Side-chain swaps in an antibody Fv modelled against a 2Fe-2S ferredoxin-type protein

The starting design was an antibody Fv set against a 2Fe-2S ferredoxin-type domain-containing protein from unclassified Bdellovibrionales. All structures and outcomes described here came from computational prediction, and none was measured.

Target sequence: MPDKLHKIKILPLNKEIWIDEITDVREALLKEGIKLKSICGGYSQCGMCKVKIIEGKEFISEIKFLEKGLLGNVFHITKERLSCQLYIKGDITIEIPNN

Starting design: VH: QVQLTESGPGLVAPSQSLSITCTVSGFDLELSDVHWVRQPPGKGLEWLVVIEVANKKAYNSALKSRLSISKDNSKSQVFLKMNSLQTDDTAMYYCAREGEDFYWGQGTTLTVSS VL: DIELTQSPATLSVTPGDSVSLSCRASQSINNRLHWYQQKSHESPRLLIKYASTSLSGIPSRFSGSGSGTDFTLSINSVETEDFGMYFCQQSYSYPWTFGGGTKLEIK

Here is the predicted structure of the unmutated complex.
Amino acid sequence: MPDKLHKIKILPLNKEIWIDEITDVREALLKEGIKLKSICGGYSQCGMCKVKIIEGKEFISEIKFLEKGLLGNVFHITKERLSCQLYIKGDITIEIPNN
Amino acid sequence: QVQLTESGPGLVAPSQSLSITCTVSGFDLELSDVHWVRQPPGKGLEWLVVIEVANKKAYNSALKSRLSISKDNSKSQVFLKMNSLQTDDTAMYYCAREGEDFYWGQGTTLTVSS
Amino acid sequence: DIELTQSPATLSVTPGDSVSLSCRASQSINNRLHWYQQKSHESPRLLIKYASTSLSGIPSRFSGSGSGTDFTLSINSVETEDFGMYFCQQSYSYPWTFGGGTKLEIK
């Protein structure tokens, strides 16, 4: 049942990867060898797997209570999400912060 | 706007199984987590289970052996099943959507009685 | 499981009084404590998220404070529409848990 694949365009790398709807974005990035800071293993405990949504916000999963607690109320302005909590149902563009 | 509506059998005999459906609108079930919470008459709230976007699930530890949850994104429905019902399972059952805020359904009453 | 203990169980007050409701967690939950109001025959309504952040449309007389294990919901100058049940809930870890509630009733 791996049905739909969606494109993630990754800035500043300008790399494109494909992800299904049941894999979180952090896992997809790691499978492609793209480095992210992550201490908590993807359970949204530490806030280290941040990405910024550039395009496609209508296709991303809703922010969760735990995720919002780590990101803060300003996530609407920063456009940041925890990639370990991020699922998509359409094509998106994200920006990964530099080291 | 966000709406959640629970529908269930109302009255069930002890030892039987409960099936409750949560029908949702105003948000995309594929992109949101849905929780079940119950409230016995005159008592407080008890969290039961969550089904998350990728079908990940977490359960109230005391009830885990009796609970199951599933969803059908195309029908915008979430299904709660509870086995081996007892009279103390009598409660109002709510589904709720987790997003930036927490949106509750109206609830549906389950009475477990012979 | 993280236990939340609310006190007092009942507050009987006259409109215009100011009150404080307590919620104590069995372990530190940082700021992941939320407050709900539930009036008779209604679903719970979220008032305060993350200990102290009021939702849009919530009267300014409601405020939350605390972190770690001890949390307080304050209502300055209680109005007749405020009577009902108040619950705290933690989202620090699964299973999510609720406090037993505080009933705010007219004296």

Binder residues carry the prefix H: (heavy chain) or L: (light chain), and target residues carry none. Numbering is sequential along each chain and follows no antibody scheme.

The Fv sat across a stretch of target loop and helix. F65 was surrounded by H:E98, H:F102, L:H34, L:Y50, L:S91 and L:W96. Beside it, K64 formed salt bridges with H:D33 and H:E52, K68 with H:E100, and E62 with H:R97. CDR-H1 lay along F59 to E62 and reached K89, while CDR-H2 covered I22 and Y87. Each variant was compared with its parent, the best design at the time.

(1) The L:W96Y variant's predicted binding underperformed that of the starting design. The CDR-L3 tryptophan had rested against F65. With the smaller tyrosine ring, the complex could not be modelled reliably, so the new contacts were unknown.

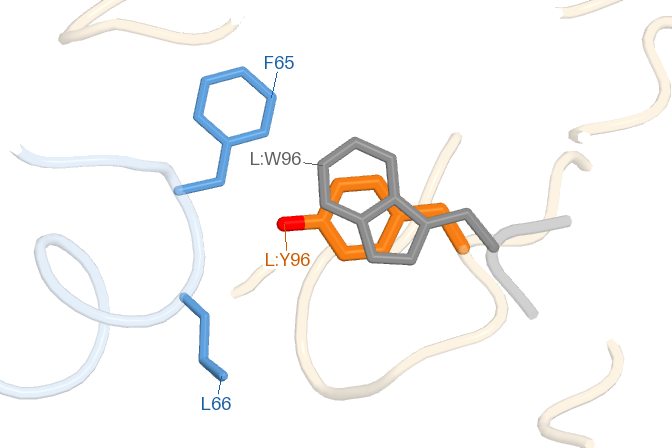
L:W96Y beside target F65 and L66, with the old side chain in gray, the new one in orange and target residues in blue. Throughout, dashed lines are the polar contacts of just the one model drawn; the text goes by what most predictions agree on, which may be fewer bonds.

(2) Computationally, the binder carrying L:T53E bound more favorably than the parent, and replaced it. The CDR-L2 threonine had made no stable contact, whereas the glutamate formed a salt bridge with K68. H:E100 lost its own bridge to that lysine, suggesting that an acid was more useful to K68 from the light-chain side.

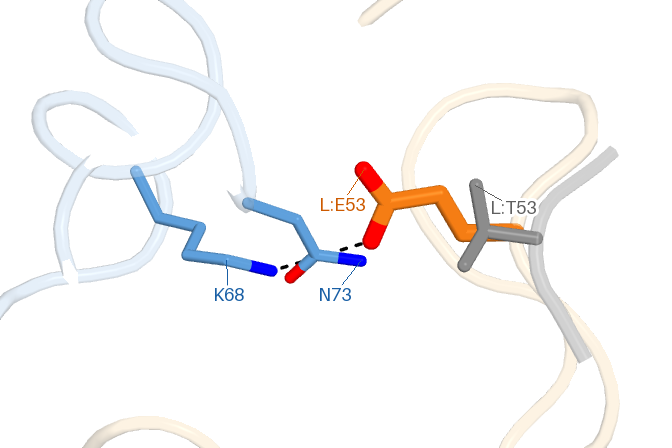
L:T53E with target K68 and N73.

(3) The binder with L:Y50K was predicted to underperform the parent by a wide margin. This CDR-L2 tyrosine had hydrogen-bonded to the F65 backbone and lain against F65, K68 and G69. No dependable pose emerged for lysine, which probably suffered from both the missing ring and a positive charge near K68.

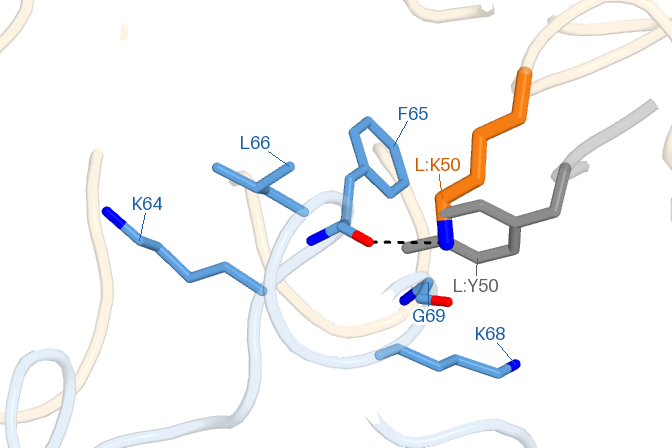
L:Y50K with target K64, F65, L66, K68 and G69.

(4) The H:E98F variant's modelled binding fell far below the parent's. The CDR-H3 glutamate had fitted against K64 and F65 and hydrogen-bonded to the F65 backbone. A bulky phenyl ring cannot make that bond, which may be why the binder's placement became uncertain.

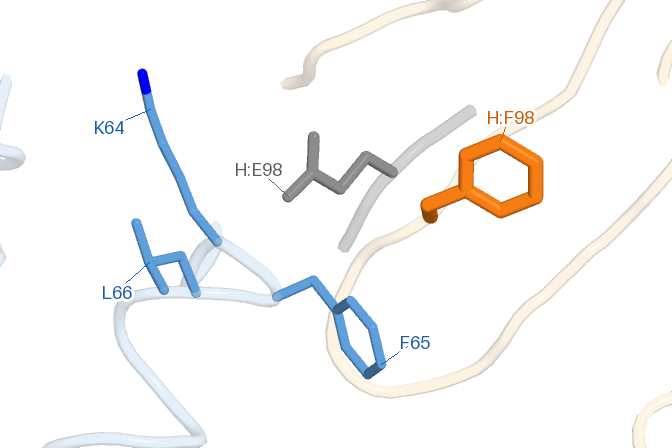
H:E98F with target K64, F65 and L66.

(5) Computationally, the binder carrying H:E100S/L:S91E bound much less favorably than the parent. In CDR-H3, serine gave up the glutamate's contacts with F75 and H76, including the hydrogen bond to H76, and bonded to I63 backbone to backbone. In CDR-L3, a serine that had only grazed F65 and L66 became a glutamate pressed against F65, while L:H34 lost contact with F65, L:Y50 with K68 and L:R32 with L70. Either the shorter reach or a charge beside the phenyl ring could have been responsible.

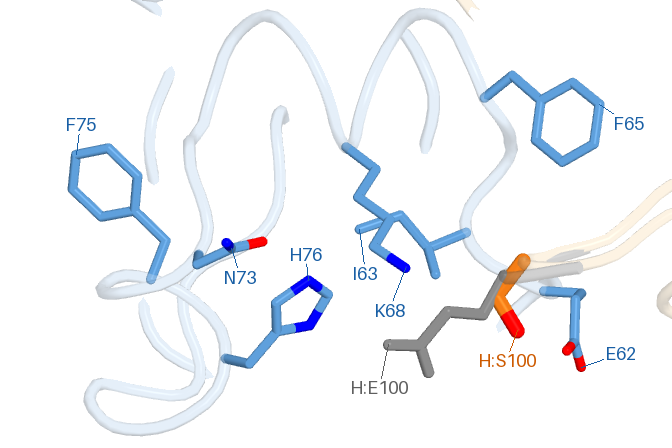
H:E100S with target E62, I63, F65, K68, N73, F75 and H76.

(6) The binder with H:E98L/L:Y50L was expected to bind far more weakly than the parent. Both original side chains had touched F65 and hydrogen-bonded to its backbone, and leucine offers no polar group for such a bond. No reliable structure resulted, and the effects of the two swaps could not be separated.

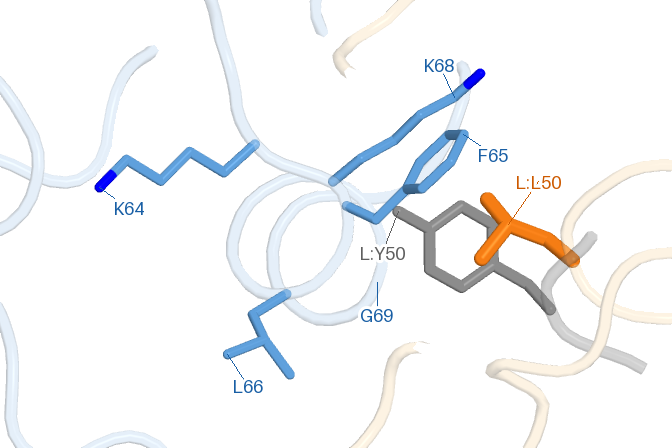
L:Y50L with target K64, F65, L66, K68 and G69.

(7) The H:A54R/H:R97F variant's predicted binding trailed the parent's. In CDR-H2, arginine kept the alanine's contact with I22, lost Y87 and hydrogen-bonded to T23. In CDR-H3, phenylalanine forfeited the salt bridge to E62 and found no lasting partner. The lost bridge was a plausible cause, although the swaps came together and CDR-H1 contacts also shifted.

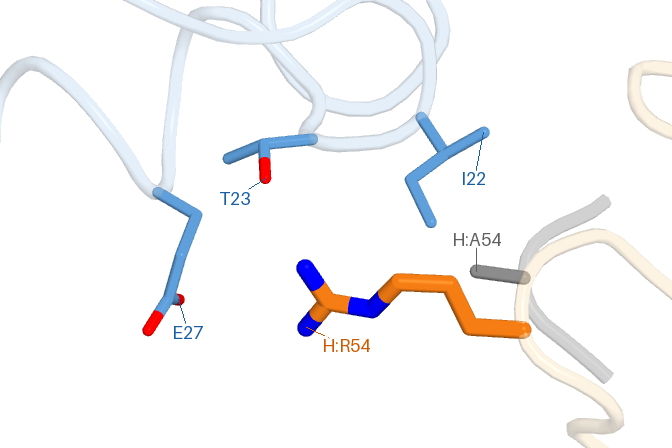
H:A54R with target I22, T23 and E27, the old binder superimposed on the new pose.

(8) Computationally, the binder carrying H:E52M bound less favorably than the parent. The CDR-H2 glutamate had paired with K64, whereas the neutral methionine engaged nothing consistently. H:L31 also slipped from I60 and S61 toward Y87. New contacts elsewhere, including a hydrogen bond from H:E98 to the L66 backbone, apparently did not compensate.

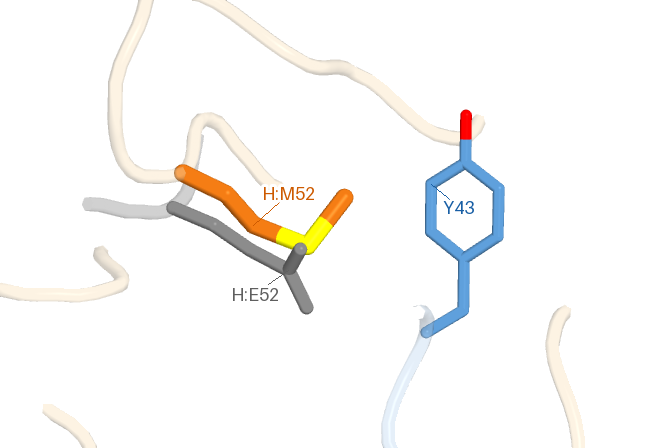
H:E52M with target Y43, the old binder superimposed on the new pose.

(9) The binder with H:E52Y underperformed the parent in the prediction. Tyrosine reached Y43, but the K64 salt bridge was again lost and CDR-H1 again rearranged. Together with the methionine result, this suggested that charge mattered more here than added nonpolar surface.

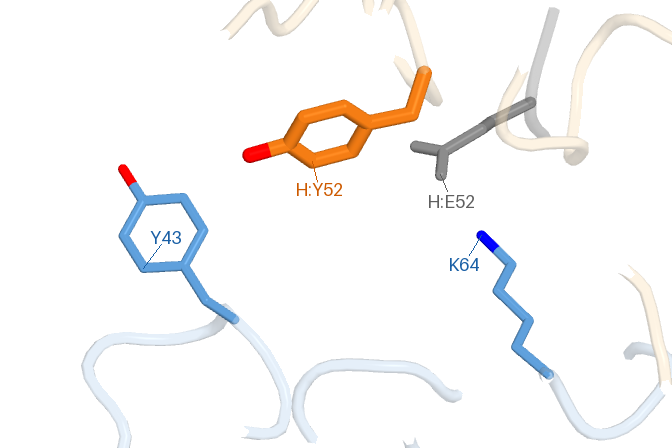
H:E52Y with target Y43 and K64.

(10) The L:Y50R variant's computed binding was far poorer than the parent's. As with lysine, no trustworthy pose was obtained. Arginine can donate hydrogen bonds, but it presumably could not reproduce the ring's fit over F65, K68 and G69, and its charge would oppose K68.

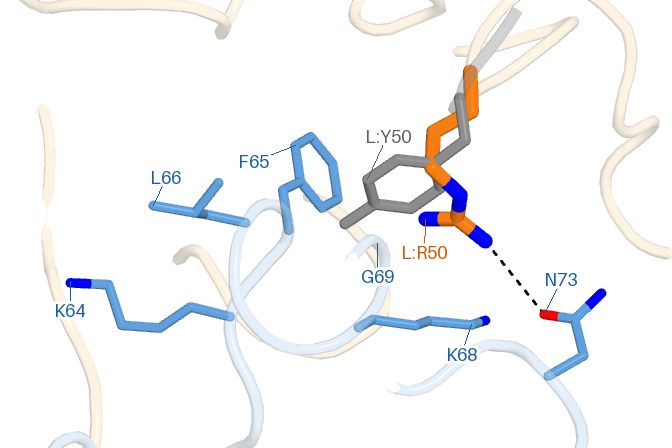
L:Y50R with target K64, F65, L66, K68, G69 and N73.

(11) Computationally, the binder carrying H:E98D bound much less favorably than the parent. Aspartate preserved the charge, the K64 contact and the hydrogen bond to the F65 backbone, but no longer nestled against F65. Elsewhere, H:E100 regained its K68 bridge, L:Y92 gained a hydrogen bond with Q45, and H:D28 ceased to lean on K89. So large a penalty for one methylene implied that the position needed glutamate's length as well as its polarity.

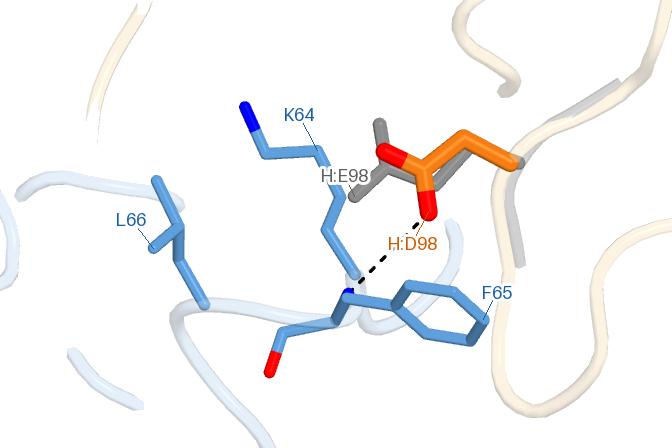
H:E98D with target K64, F65 and L66.

(12) The binder with H:L31M was predicted to underperform the parent. In CDR-H1, methionine kept the leucine's main-chain hydrogen bond with E62 and its contacts with S61 and K89, but exchanged I60 for I88. H:D28 lost its packing against K89, and H:E100 recovered the K68 bridge. The branched leucine may have fitted this loop better than a flexible chain did.

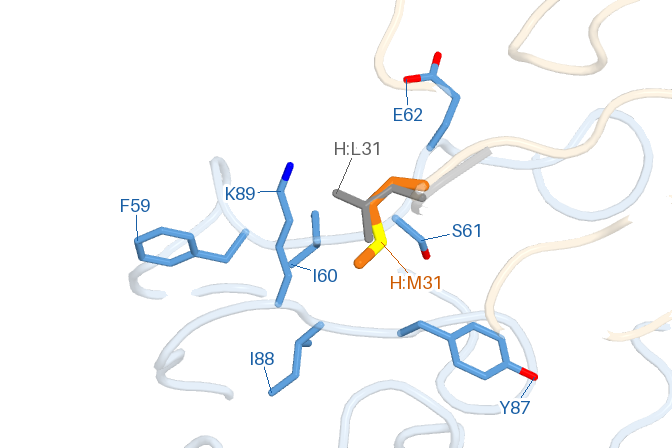
H:L31M with target F59, I60, S61, E62, Y87, I88 and K89.

(13) The L:R32E variant's predicted binding far outperformed the parent's, and the swap was carried forward alongside L:T53E. The CDR-L1 arginine had touched L66 and L70; glutamate retained only L66, while H:E100 regained its bridge to K68. These contacts did not explain the gain, since that bridge had also returned in poorer variants. Reversing the charge may have improved the electrostatic match to a surface bearing K64 and K68.

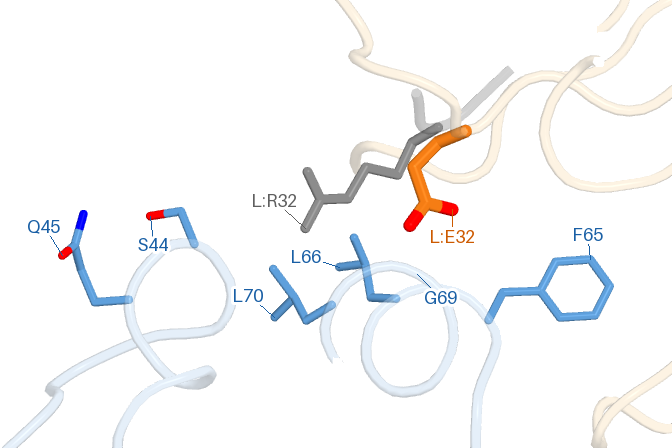
L:R32E with target S44, Q45, F65, L66, G69 and L70.

(14) Computationally, the binder carrying H:R97V bound less favorably than its parent. Arginine had lain against E62 and formed a salt bridge with it, whereas valine made no persistent contact. H:F27 now touched E62, but H:V53 lost S61 and H:E100 lost its packing against K68 and F75. Like variant 7, this pointed to the value of a positive partner for E62.

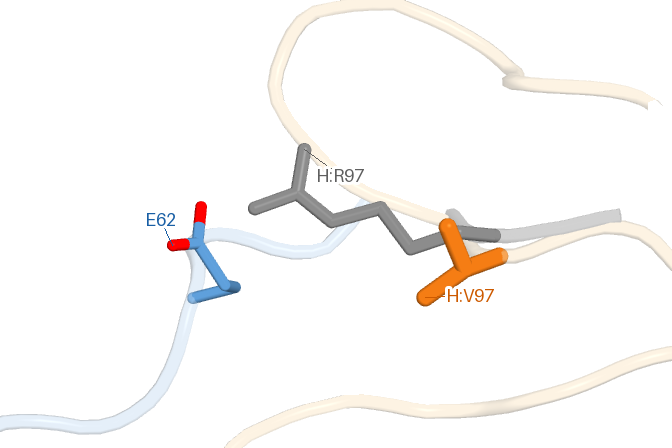
H:R97V with target E62.

(15) The binder with H:G99Y fell far short of the parent in modelled binding. The CDR-H3 glycine had only skimmed E62 to F65. Tyrosine settled against E62 and I63, and H:S32 gained a hydrogen bond to E62, but H:R97 lost its packing against E62 and H:E100 against K68. The large ring may have crowded its neighbors.

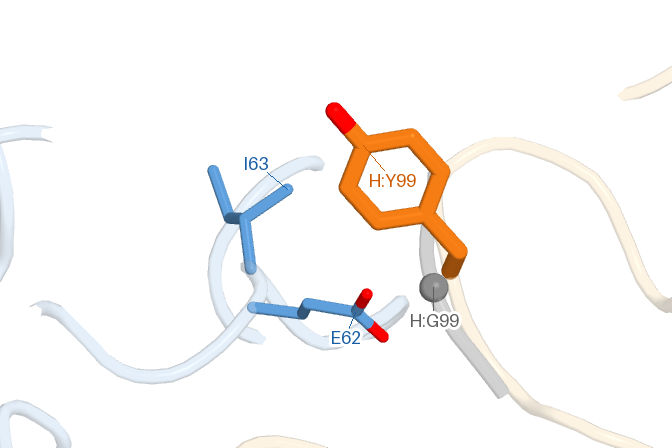
H:G99Y with target E62 and I63.

(16) The L:W96Y variant's predicted binding, now in the L:R32E/L:T53E background, roughly paralleled the parent's, and tryptophan was retained. Tyrosine kept the contact with F65. H:G99 gained a main-chain hydrogen bond with F65, while H:R97 lost packing against E62 and H:E100 against H76. The contrast with variant 1 suggested that the cost of this swap depended on the surrounding interface.

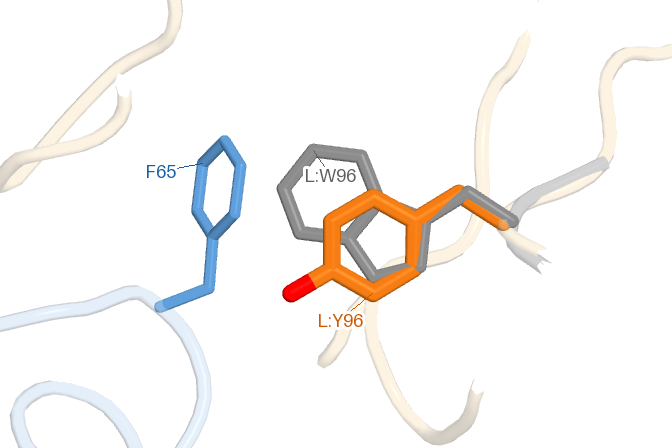
L:W96Y with target F65.

(17) Computationally, the binder carrying H:D33S/H:G99T bound more favorably than the parent, and both swaps were kept. In CDR-H1, serine surrendered the aspartate's salt bridge and scarcely reached K64, which remained paired with H:E52. Where glycine had made only glancing contact, threonine rested on E62 and formed a main-chain hydrogen bond with F65. H:S32 bonded to E62 and H:K56 closed against Y87, although H:R97 lost its packing against E62, and H:E100 lost the K68 bridge and its packing against H76. Threonine may have filled a space too small for tyrosine, but neither swap was tested alone.

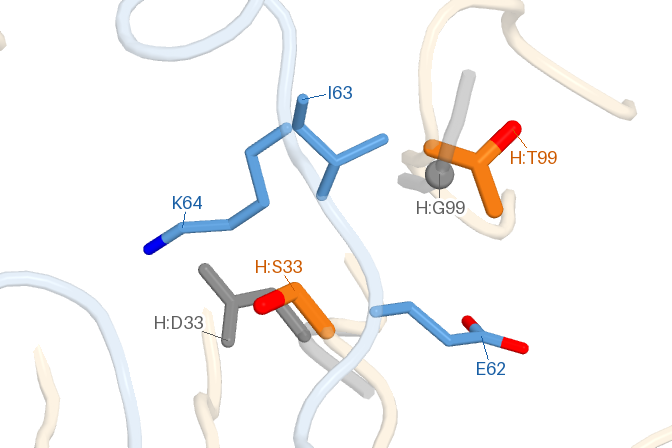
H:D33S/H:G99T with target E62, I63 and K64.

The best design overall was variant 17, carrying H:D33S/H:G99T/L:R32E/L:T53E. It was predicted to bind far better than the starting design, and its interface was modelled with confidence.

Final design: VH: QVQLTESGPGLVAPSQSLSITCTVSGFDLELSSVHWVRQPPGKGLEWLVVIEVANKKAYNSALKSRLSISKDNSKSQVFLKMNSLQTDDTAMYYCARETEDFYWGQGTTLTVSS VL: DIELTQSPATLSVTPGDSVSLSCRASQSINNELHWYQQKSHESPRLLIKYASESLSGIPSRFSGSGSGTDFTLSINSVETEDFGMYFCQQSYSYPWTFGGGTKLEIK

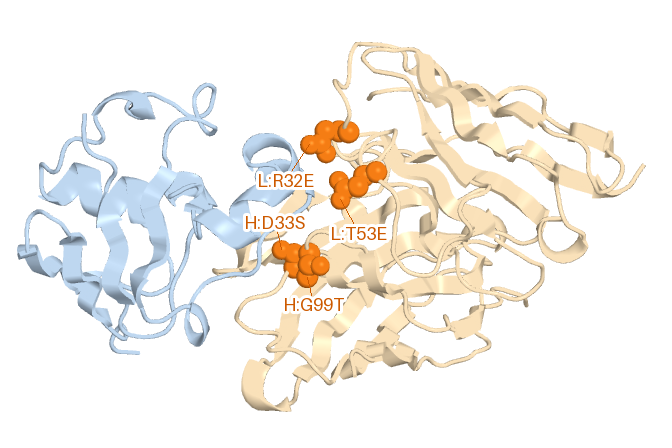
The whole final complex, with the target in pale blue, the binder in pale orange and the side chains that differ from the start as orange spheres.

The predictions favored a binder that enclosed F65 with aromatic side chains and hydrogen-bonded to its backbone. Glutamate at H:98 and tyrosine at L:50 appeared central, since every variant that replaced either fared far worse. H:F102, L:H34 and L:W96 lined the same pocket, with tryptophan the safer choice at L:96. Along the adjacent loop, leucine was preferred to methionine at H:31.

Around this core, the predictions favored complementary charge: glutamate at H:52 for K64, glutamate at L:53 for K68, arginine at H:97 for E62, and glutamate in place of arginine at L:32. Not every salt bridge had to be kept, as serine at H:33 was favored when combined with threonine at H:99. The changes to avoid were a basic residue at L:50, a shorter or nonpolar side chain at H:98, a large ring at H:99, the H:E100S/L:S91E pair, and hydrophobic replacements for the charges at H:52 and H:97.